# Substitutions in a nanobody directed at an Eclunavirus tape measure chaperone

The target was the tape measure chaperone from Eclunavirus, possibly a single domain of it. The site was a largely helical surface on which hydrophobic and aromatic side chains lay beside a few charged ones.

Target sequence: MAKMKLTIKKRPNFNLKLELQMPDTDDLAVVNLTVEHRKAKELGALFNAPPEERLDDVTFFKEFVKGWDLEEEFNDENIREVIEWFPNIMVTFTYEYMKALTGQRVKN

Starting nanobody (VHH) sequence: EVQLVESGGGLVQAGESLRLSCAASGSIDHIIQMGWYRQPPGKQREGVAAIIFDEDTNYAESVKGRFAISKANAKNTVYLQMNSLRPEDTAVYYCKVLIYRYWYWGQGTQVTVSS

Backbone model:
Amino acid sequence: MAKMKLTIKKRPNFNLKLELQMPDTDDLAVVNLTVEHRKAKELGALFNAPPEERLDDVTFFKEFVKGWDLEEEFNDENIREVIEWFPNIMVTFTYEYMKALTGQRVKN
Amino acid sequence: EVQLVESGGGLVQAGESLRLSCAASGSIDHIIQMGWYRQPPGKQREGVAAIIFDEDTNYAESVKGRFAISKANAKNTVYLQMNSLRPEDTAVYYCKVLIYRYWYWGQGTQVTVSS
């Protein structure tokens, strides 16, 4: 297993695989997202925003996600379609993303 | 939308145990953070225990070694095991969960510990 020296420089974007439950099969639907590595303070600000400062779902998704492996183009209209067709995607995404960043505690 | 209902409170003697349950109306898979809070009589609500991603647990200093937080996904339920109870543990206990970017609170269950 290779090791790398810890650095405080901005980290590269990384792949986040989501597996979504489908209503018509036991198989999982898979999407691979390209996501930005965000700092704990930035995550706290976005997740703990008061109701009047909360971003809509599409804008919130784009704060972290920069691309995907779906056939459809990565843009606001298609992101909205995905969220509407797969309402659990936002729950799954935020869980897996936060877990990938070492499970930082979200205080409130 | 998730609704939470606490149960398992009651009147107990000092030194006894209680297990609080927090039943969820929906799946509790993908809970980012779950916790138990309590409000003692005439005091502000305070944190008791939290679990993050089913991995990291945190406890208030006053309950360490006595209380344990857990969940059972198959039952959509979050638990707080409270051992070696003391009169100062008397409070209304609330469960709280973070799913996506929304915090959900239970209505509370009363725990009263007599000496």

All structures and outcomes reported here were computed, and none was verified by experiment. Numbering is sequential along each chain and follows no antibody scheme.

In the starting design, binder Tyr100 of CDR3 hydrogen-bonded to target Asp57 and packed against target Asp57, Phe60, Met90, Val91 and Thr94. Binder Arg101 formed a salt bridge with target Asp57, hydrogen-bonded to the backbone of target Leu55 and rested on target Phe60. Binder His30, Ile32, Phe53 and Ile99 lay along the target helix between Val91 and Lys99. This design was the first running best.

## Gln33→Tyr, Asn58→Asp and Tyr100→Arg

This variant was predicted to bind more weakly than the start. Binder Gln33 and Asn58 had made no steady contact, whereas Tyr100 had occupied a largely hydrophobic patch, which may suit a charged arginine poorly. The variant could not be placed reliably, and no single substitution could be blamed.

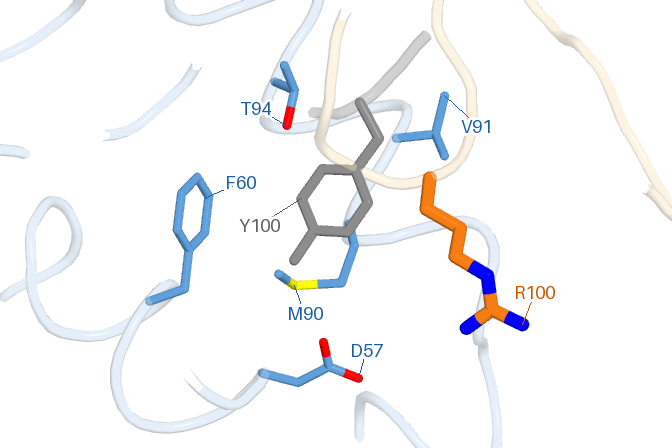
Binder Tyr100→Arg is shown with the old side chain in gray, the new one in orange, and target Asp57, Phe60, Met90, Val91 and Thr94 in blue. Here and below, any dashes link polar atoms that lie close in one sampled model; the text goes by what most predictions agree on, which may be fewer bonds.

## His30→Tyr, Glu55→Ile and Ile99→Leu

Predicted affinity decreased with these substitutions. Binder His30 had contacted target Val91 and Tyr95, binder Ile99 had met target Val91, and binder Glu55 had grazed target Lys99. Leucine is as hydrophobic as isoleucine but branches differently, so shape may have mattered, although no dependable pose emerged to show it.

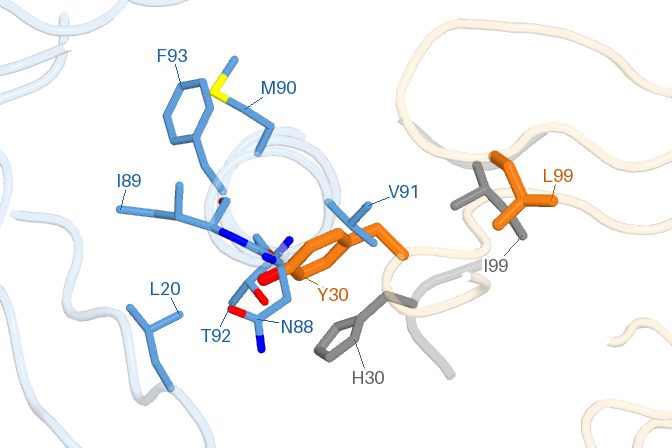
Binder His30→Tyr and Ile99→Leu are overlaid on the earlier pose, near target Met90, Val91 and Thr92.

## His30→Leu, Phe53→Gln and Tyr100→Met

The predicted effect of this combination was negative. It removed rings from the interface, including that of binder Phe53, which had lain against target Tyr95, Met98 and Lys99. Methionine also lacks the hydroxyl that suits tyrosine to bonding with target Asp57. Any of these losses could have contributed, and the new contacts were unresolved.

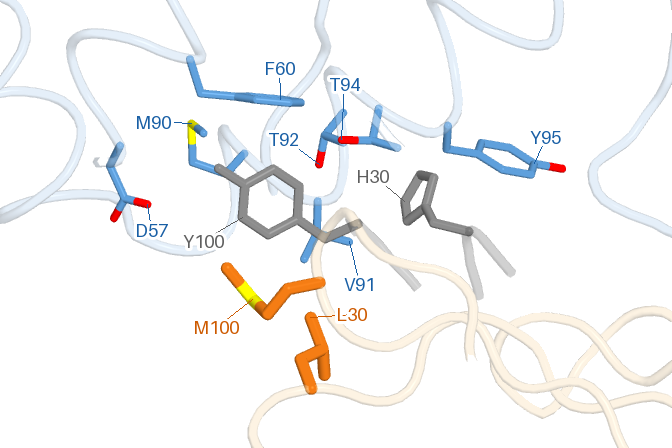
Binder Tyr100→Met and His30→Leu appear with target Asp57, Phe60, Val91 and Tyr95.

## Glu55→Ile

On its own, Glu55→Ile lowered predicted affinity. The binder glutamate had only brushed target Lys99, and the isoleucine variant had no reliable pose. A weak charge attraction may have been lost, but so marginal a contact did not explain the result.

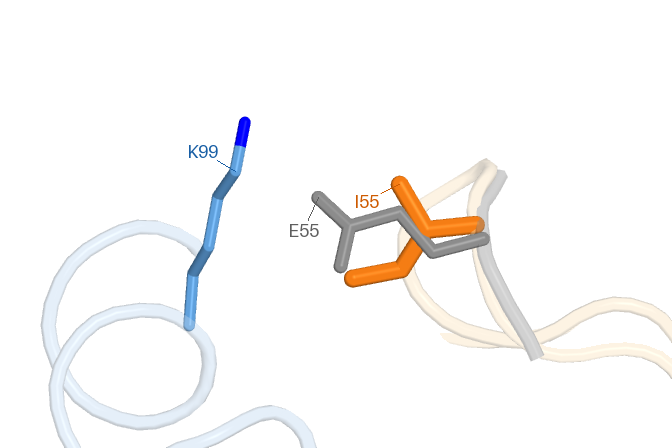
Binder Glu55→Ile is superimposed on the earlier pose, beside target Lys99.

## His30→Tyr

The variant carrying only His30→Tyr was predicted to bind more weakly. Histidine had sat against target Val91 and Tyr95, neighbors that would ordinarily suit an aromatic ring. With the tyrosine's placement uncertain, the contacts offered no explanation.

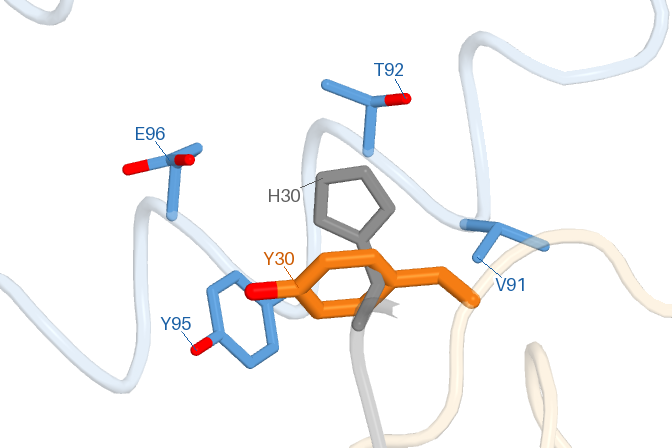
Binder His30→Tyr is laid onto the earlier pose, with target Val91, Thr92, Tyr95 and Glu96.

## His30→Ile, Arg101→Phe and Trp103→Gln

Together, these substitutions had a negative predicted effect. Phenylalanine could supply neither the salt bridge nor the side-chain hydrogen bond of binder Arg101, a plausible cause. However, binder His30 and Trp103, the latter in light contact with target Asn48, changed too, and the resulting complex was poorly defined.

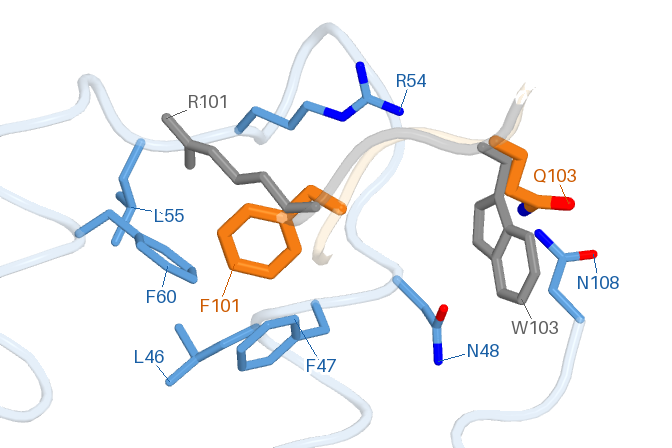
Binder Arg101→Phe and Trp103→Gln are overlaid on the earlier pose, near target Phe47, Asn48, Leu55 and Phe60.

## Asn58→Gln

Predicted affinity was essentially unchanged by Asn58→Gln. Neither amide made steady contact with the target, which was consistent with an extra methylene group mattering little. The substitution was not kept.

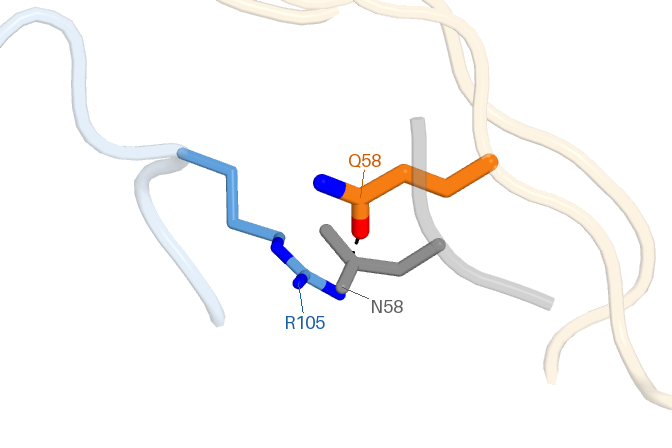
Binder Asn58→Gln is shown with target Arg105.

## Phe53→Asn, Ile99→Glu and Arg101→Val

Weaker binding was predicted for this variant. It put polar groups where binder Phe53 and Ile99 had packed against the target helix, and it removed the positive charge paired with target Asp57. Each change looked chemically unfavorable, but their effects were not separated and no trustworthy pose was obtained.

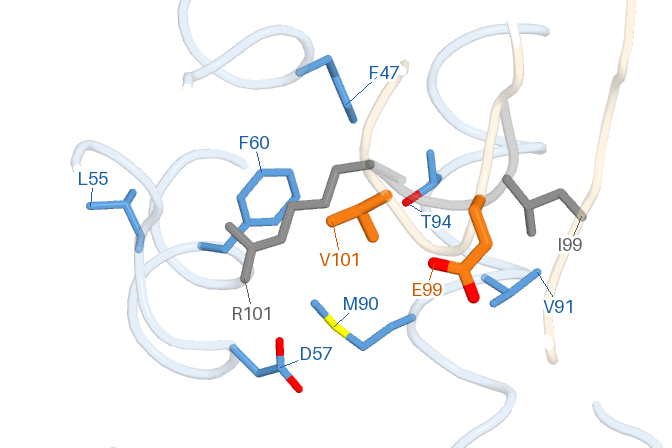
Binder Arg101→Val and Ile99→Glu appear with target Leu55, Asp57, Phe60 and Val91.

## Ile32→Met, Asp56→Glu and Lys96→Thr

These substitutions decreased predicted affinity. Of the original binder residues, only Ile32 had made steady contact, with target Thr94 and Tyr95. A flexible methionine may have fitted less well, or the loss of binder Lys96 may have altered CDR3, but the variant's position was too uncertain to tell.

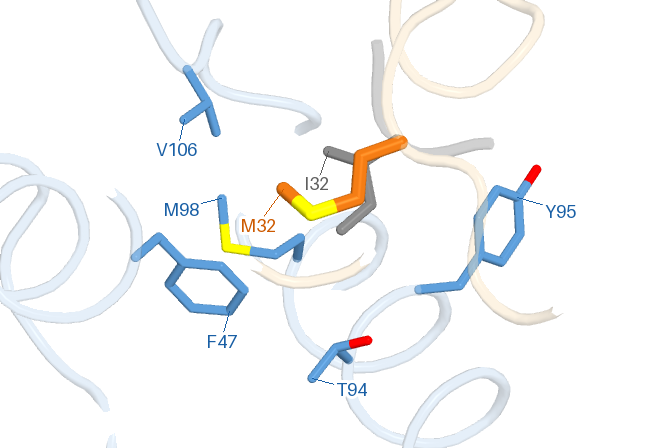
Binder Ile32→Met is superimposed on the earlier pose, among target Phe47, Thr94, Tyr95 and Met98.

## Trp103→Asn

The predicted effect of Trp103→Asn was negative. The binder tryptophan had only skimmed target Asn48, too little to account for the outcome, and the new contacts could not be assigned. The large ring may instead have supported the shape of CDR3.

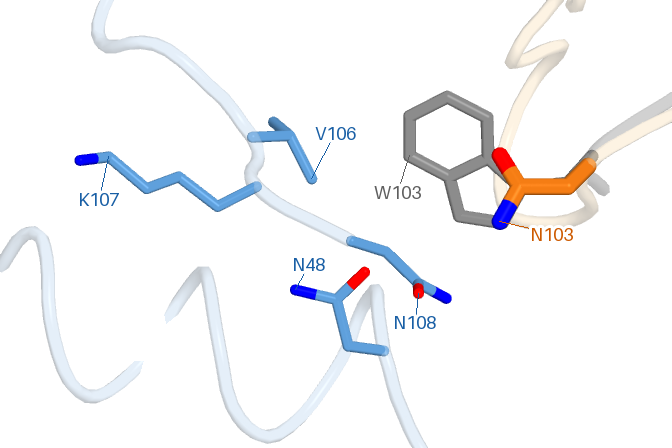
Binder Trp103→Asn is laid onto the earlier pose, with target Asn48, Val106, Lys107 and Asn108.

## Arg101→Trp

With Arg101→Trp, the nanobody was predicted to bind more weakly. Tryptophan could in principle pack against target Phe60, but it has no charge to pair with target Asp57. No well-defined pose resulted.

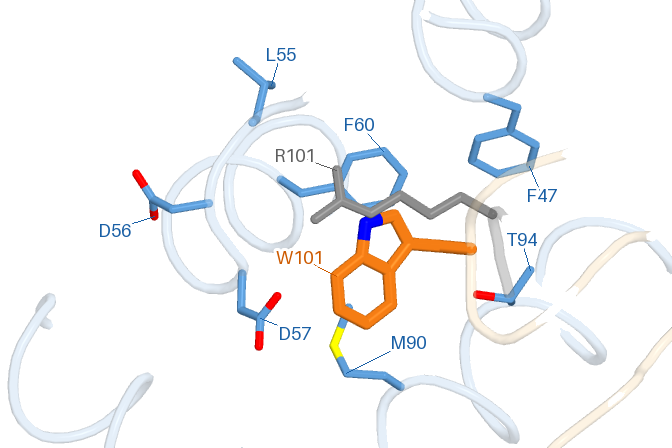
Binder Arg101→Trp is shown with target Phe47, Leu55, Asp57 and Phe60.

## Arg101→Val

Predicted affinity fell with Arg101→Val. Short and nonpolar, valine could not reproduce arginine's bonds to target Asp57 and the target Leu55 backbone. Its own contacts remained uncertain, but the outcome suggested that excess bulk was not the only way to impair this position.

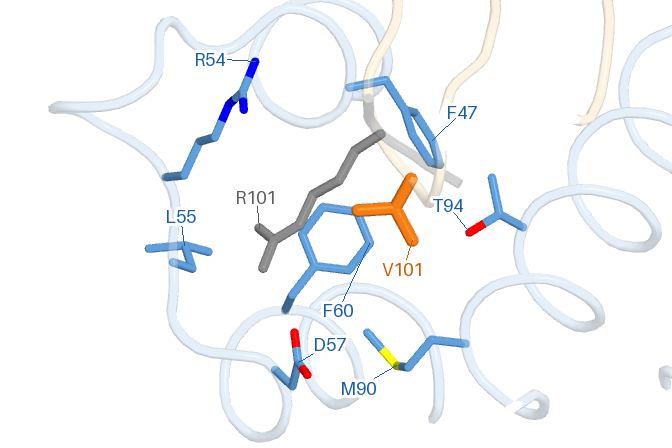
Binder Arg101→Val appears with target Arg54, Leu55, Asp57 and Phe60.

## Arg101→Leu

Arg101→Leu had a negative predicted effect, and the starting design remained the running best. This variant also lacked a reliable pose. Since small, medium and large hydrophobic replacements all fared worse, arginine's charge and hydrogen bonding were probably what mattered.

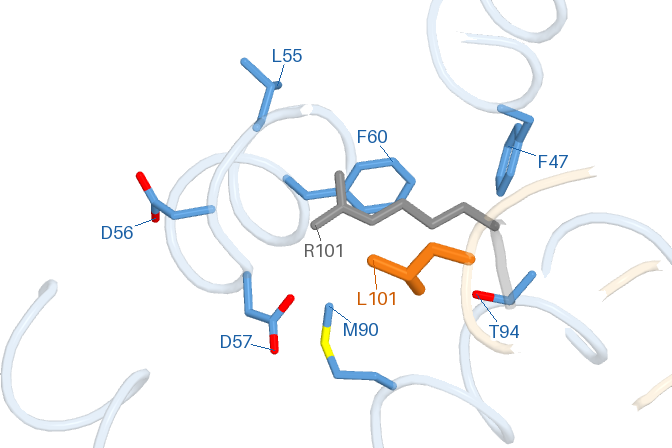
Binder Arg101→Leu is drawn with target Leu55, Asp57, Phe60 and Met90.

## His30→Tyr, Phe53→Val and Glu55→Ile

This variant was predicted to bind far more tightly and became the running best. Binder Tyr30 kept histidine's contacts with target Val91 and Tyr95 and added target Thr92. Binder Val53, though smaller than phenylalanine, still met target Tyr95, Met98 and Lys99. Binder Ile55 packed against target Thr102, and the unchanged binder Ile32 gained contact with target Met98.

His30→Tyr and Glu55→Ile had each lowered predicted affinity alone, as they had together with Ile99→Leu, so their effect apparently depended on context. The smaller valine may have let the neighboring side chains settle against the helix. Phe53→Val was never tested alone, however, so the gain belonged to the combination.

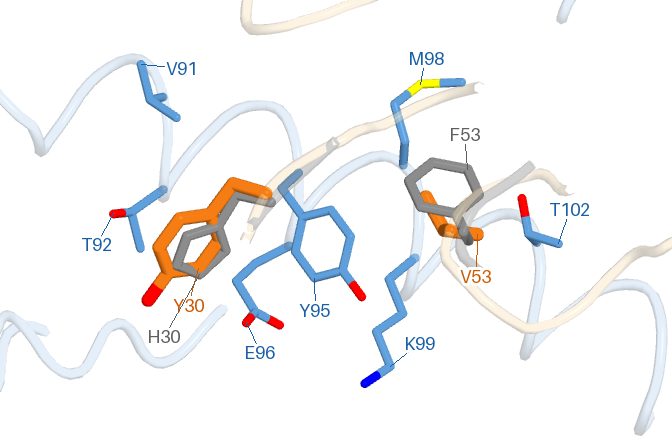
Binder Phe53→Val and His30→Tyr are shown with target Val91, Thr92, Tyr95, Met98 and Lys99.

## Tyr100→Ile

Made in the new running best, Tyr100→Ile decreased predicted affinity sharply and was not kept. Isoleucine could not replace the hydrogen bond to target Asp57, and it lacks the broad ring that had covered target Phe60, Met90, Val91 and Thr94. The variant could not be positioned with confidence. Hydrophobicity alone appeared insufficient here, although the roles of ring and hydroxyl were not separated.

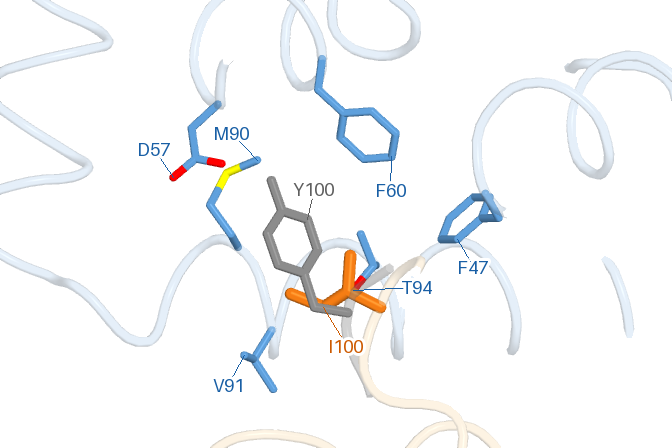
Binder Tyr100→Ile is overlaid on the earlier pose, among target Asp57, Phe60, Met90, Val91 and Thr94.

## Ile31→Ala

Predicted affinity increased with Ile31→Ala, and the substitution joined the running best. Binder residue 31 made only glancing contact with target Tyr95 before and after, so local contacts did not explain the gain. Elsewhere, binder Asp56 formed a new salt bridge with target Arg105, perhaps because the smaller side chain allowed the loops to shift.

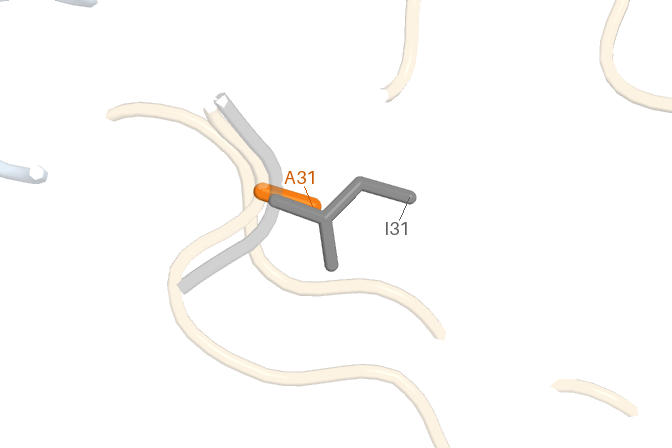
Binder Ile31→Ala is shown with no target residue near enough to be drawn.

## The design with His30→Tyr, Ile31→Ala, Phe53→Val and Glu55→Ile

The best design overall carried these four substitutions and was predicted to bind far more tightly than the start, with moderate confidence in its modelled interface.

Final sequence: EVQLVESGGGLVQAGESLRLSCAASGSIDYAIQMGWYRQPPGKQREGVAAIIVDIDTNYAESVKGRFAISKANAKNTVYLQMNSLRPEDTAVYYCKVLIYRYWYWGQGTQVTVSS

Binder Tyr100 and Arg101 retained their original contacts, and binder Tyr102 still rested on target Arg54. Binder Ile32 now met target Phe47, Thr94 and Met98, binder Val53 also reached target Thr102, and binder Ile55 lay against target Lys99. Hydrogen bonds linked binder Asp54 to target Tyr95 and binder Trp103 to target Asn48.

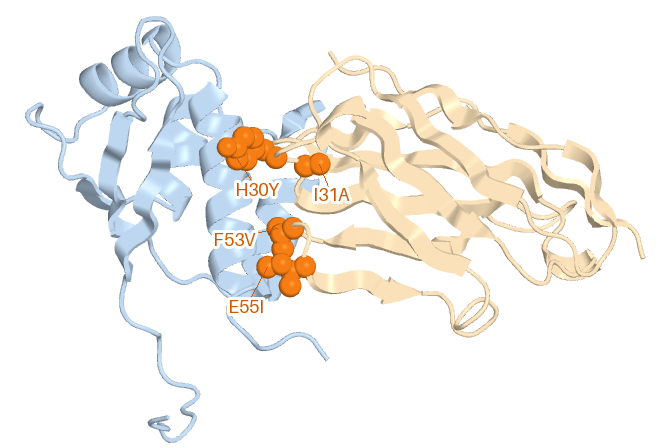
The whole final complex is shown with the target in pale blue, the binder in pale orange and the side chains that differ from the start as orange spheres.

## What the target wanted from a binder

The predictions favored a CDR3 anchored around target Asp57 and Phe60. Binder position 100 was best served by tyrosine, which offers both a ring and a hydrogen bond, and position 101 by arginine, which offers reach and positive charge. Tryptophan was preferred to asparagine at binder position 103.

Along the target helix from Val91 to Thr102, the predictions favored a matched set of binder side chains: aromatic Tyr30, compact Val53 and hydrophobic Ile55, alongside the retained Ile32 and Ile99. They also favored a small alanine at binder position 31, with binder Asp56 available to pair with target Arg105. They argued against hydrophobic replacements for binder Arg101, against giving up the ring and hydroxyl of binder Tyr100, and against introducing binder Tyr30 or Ile55 in isolation.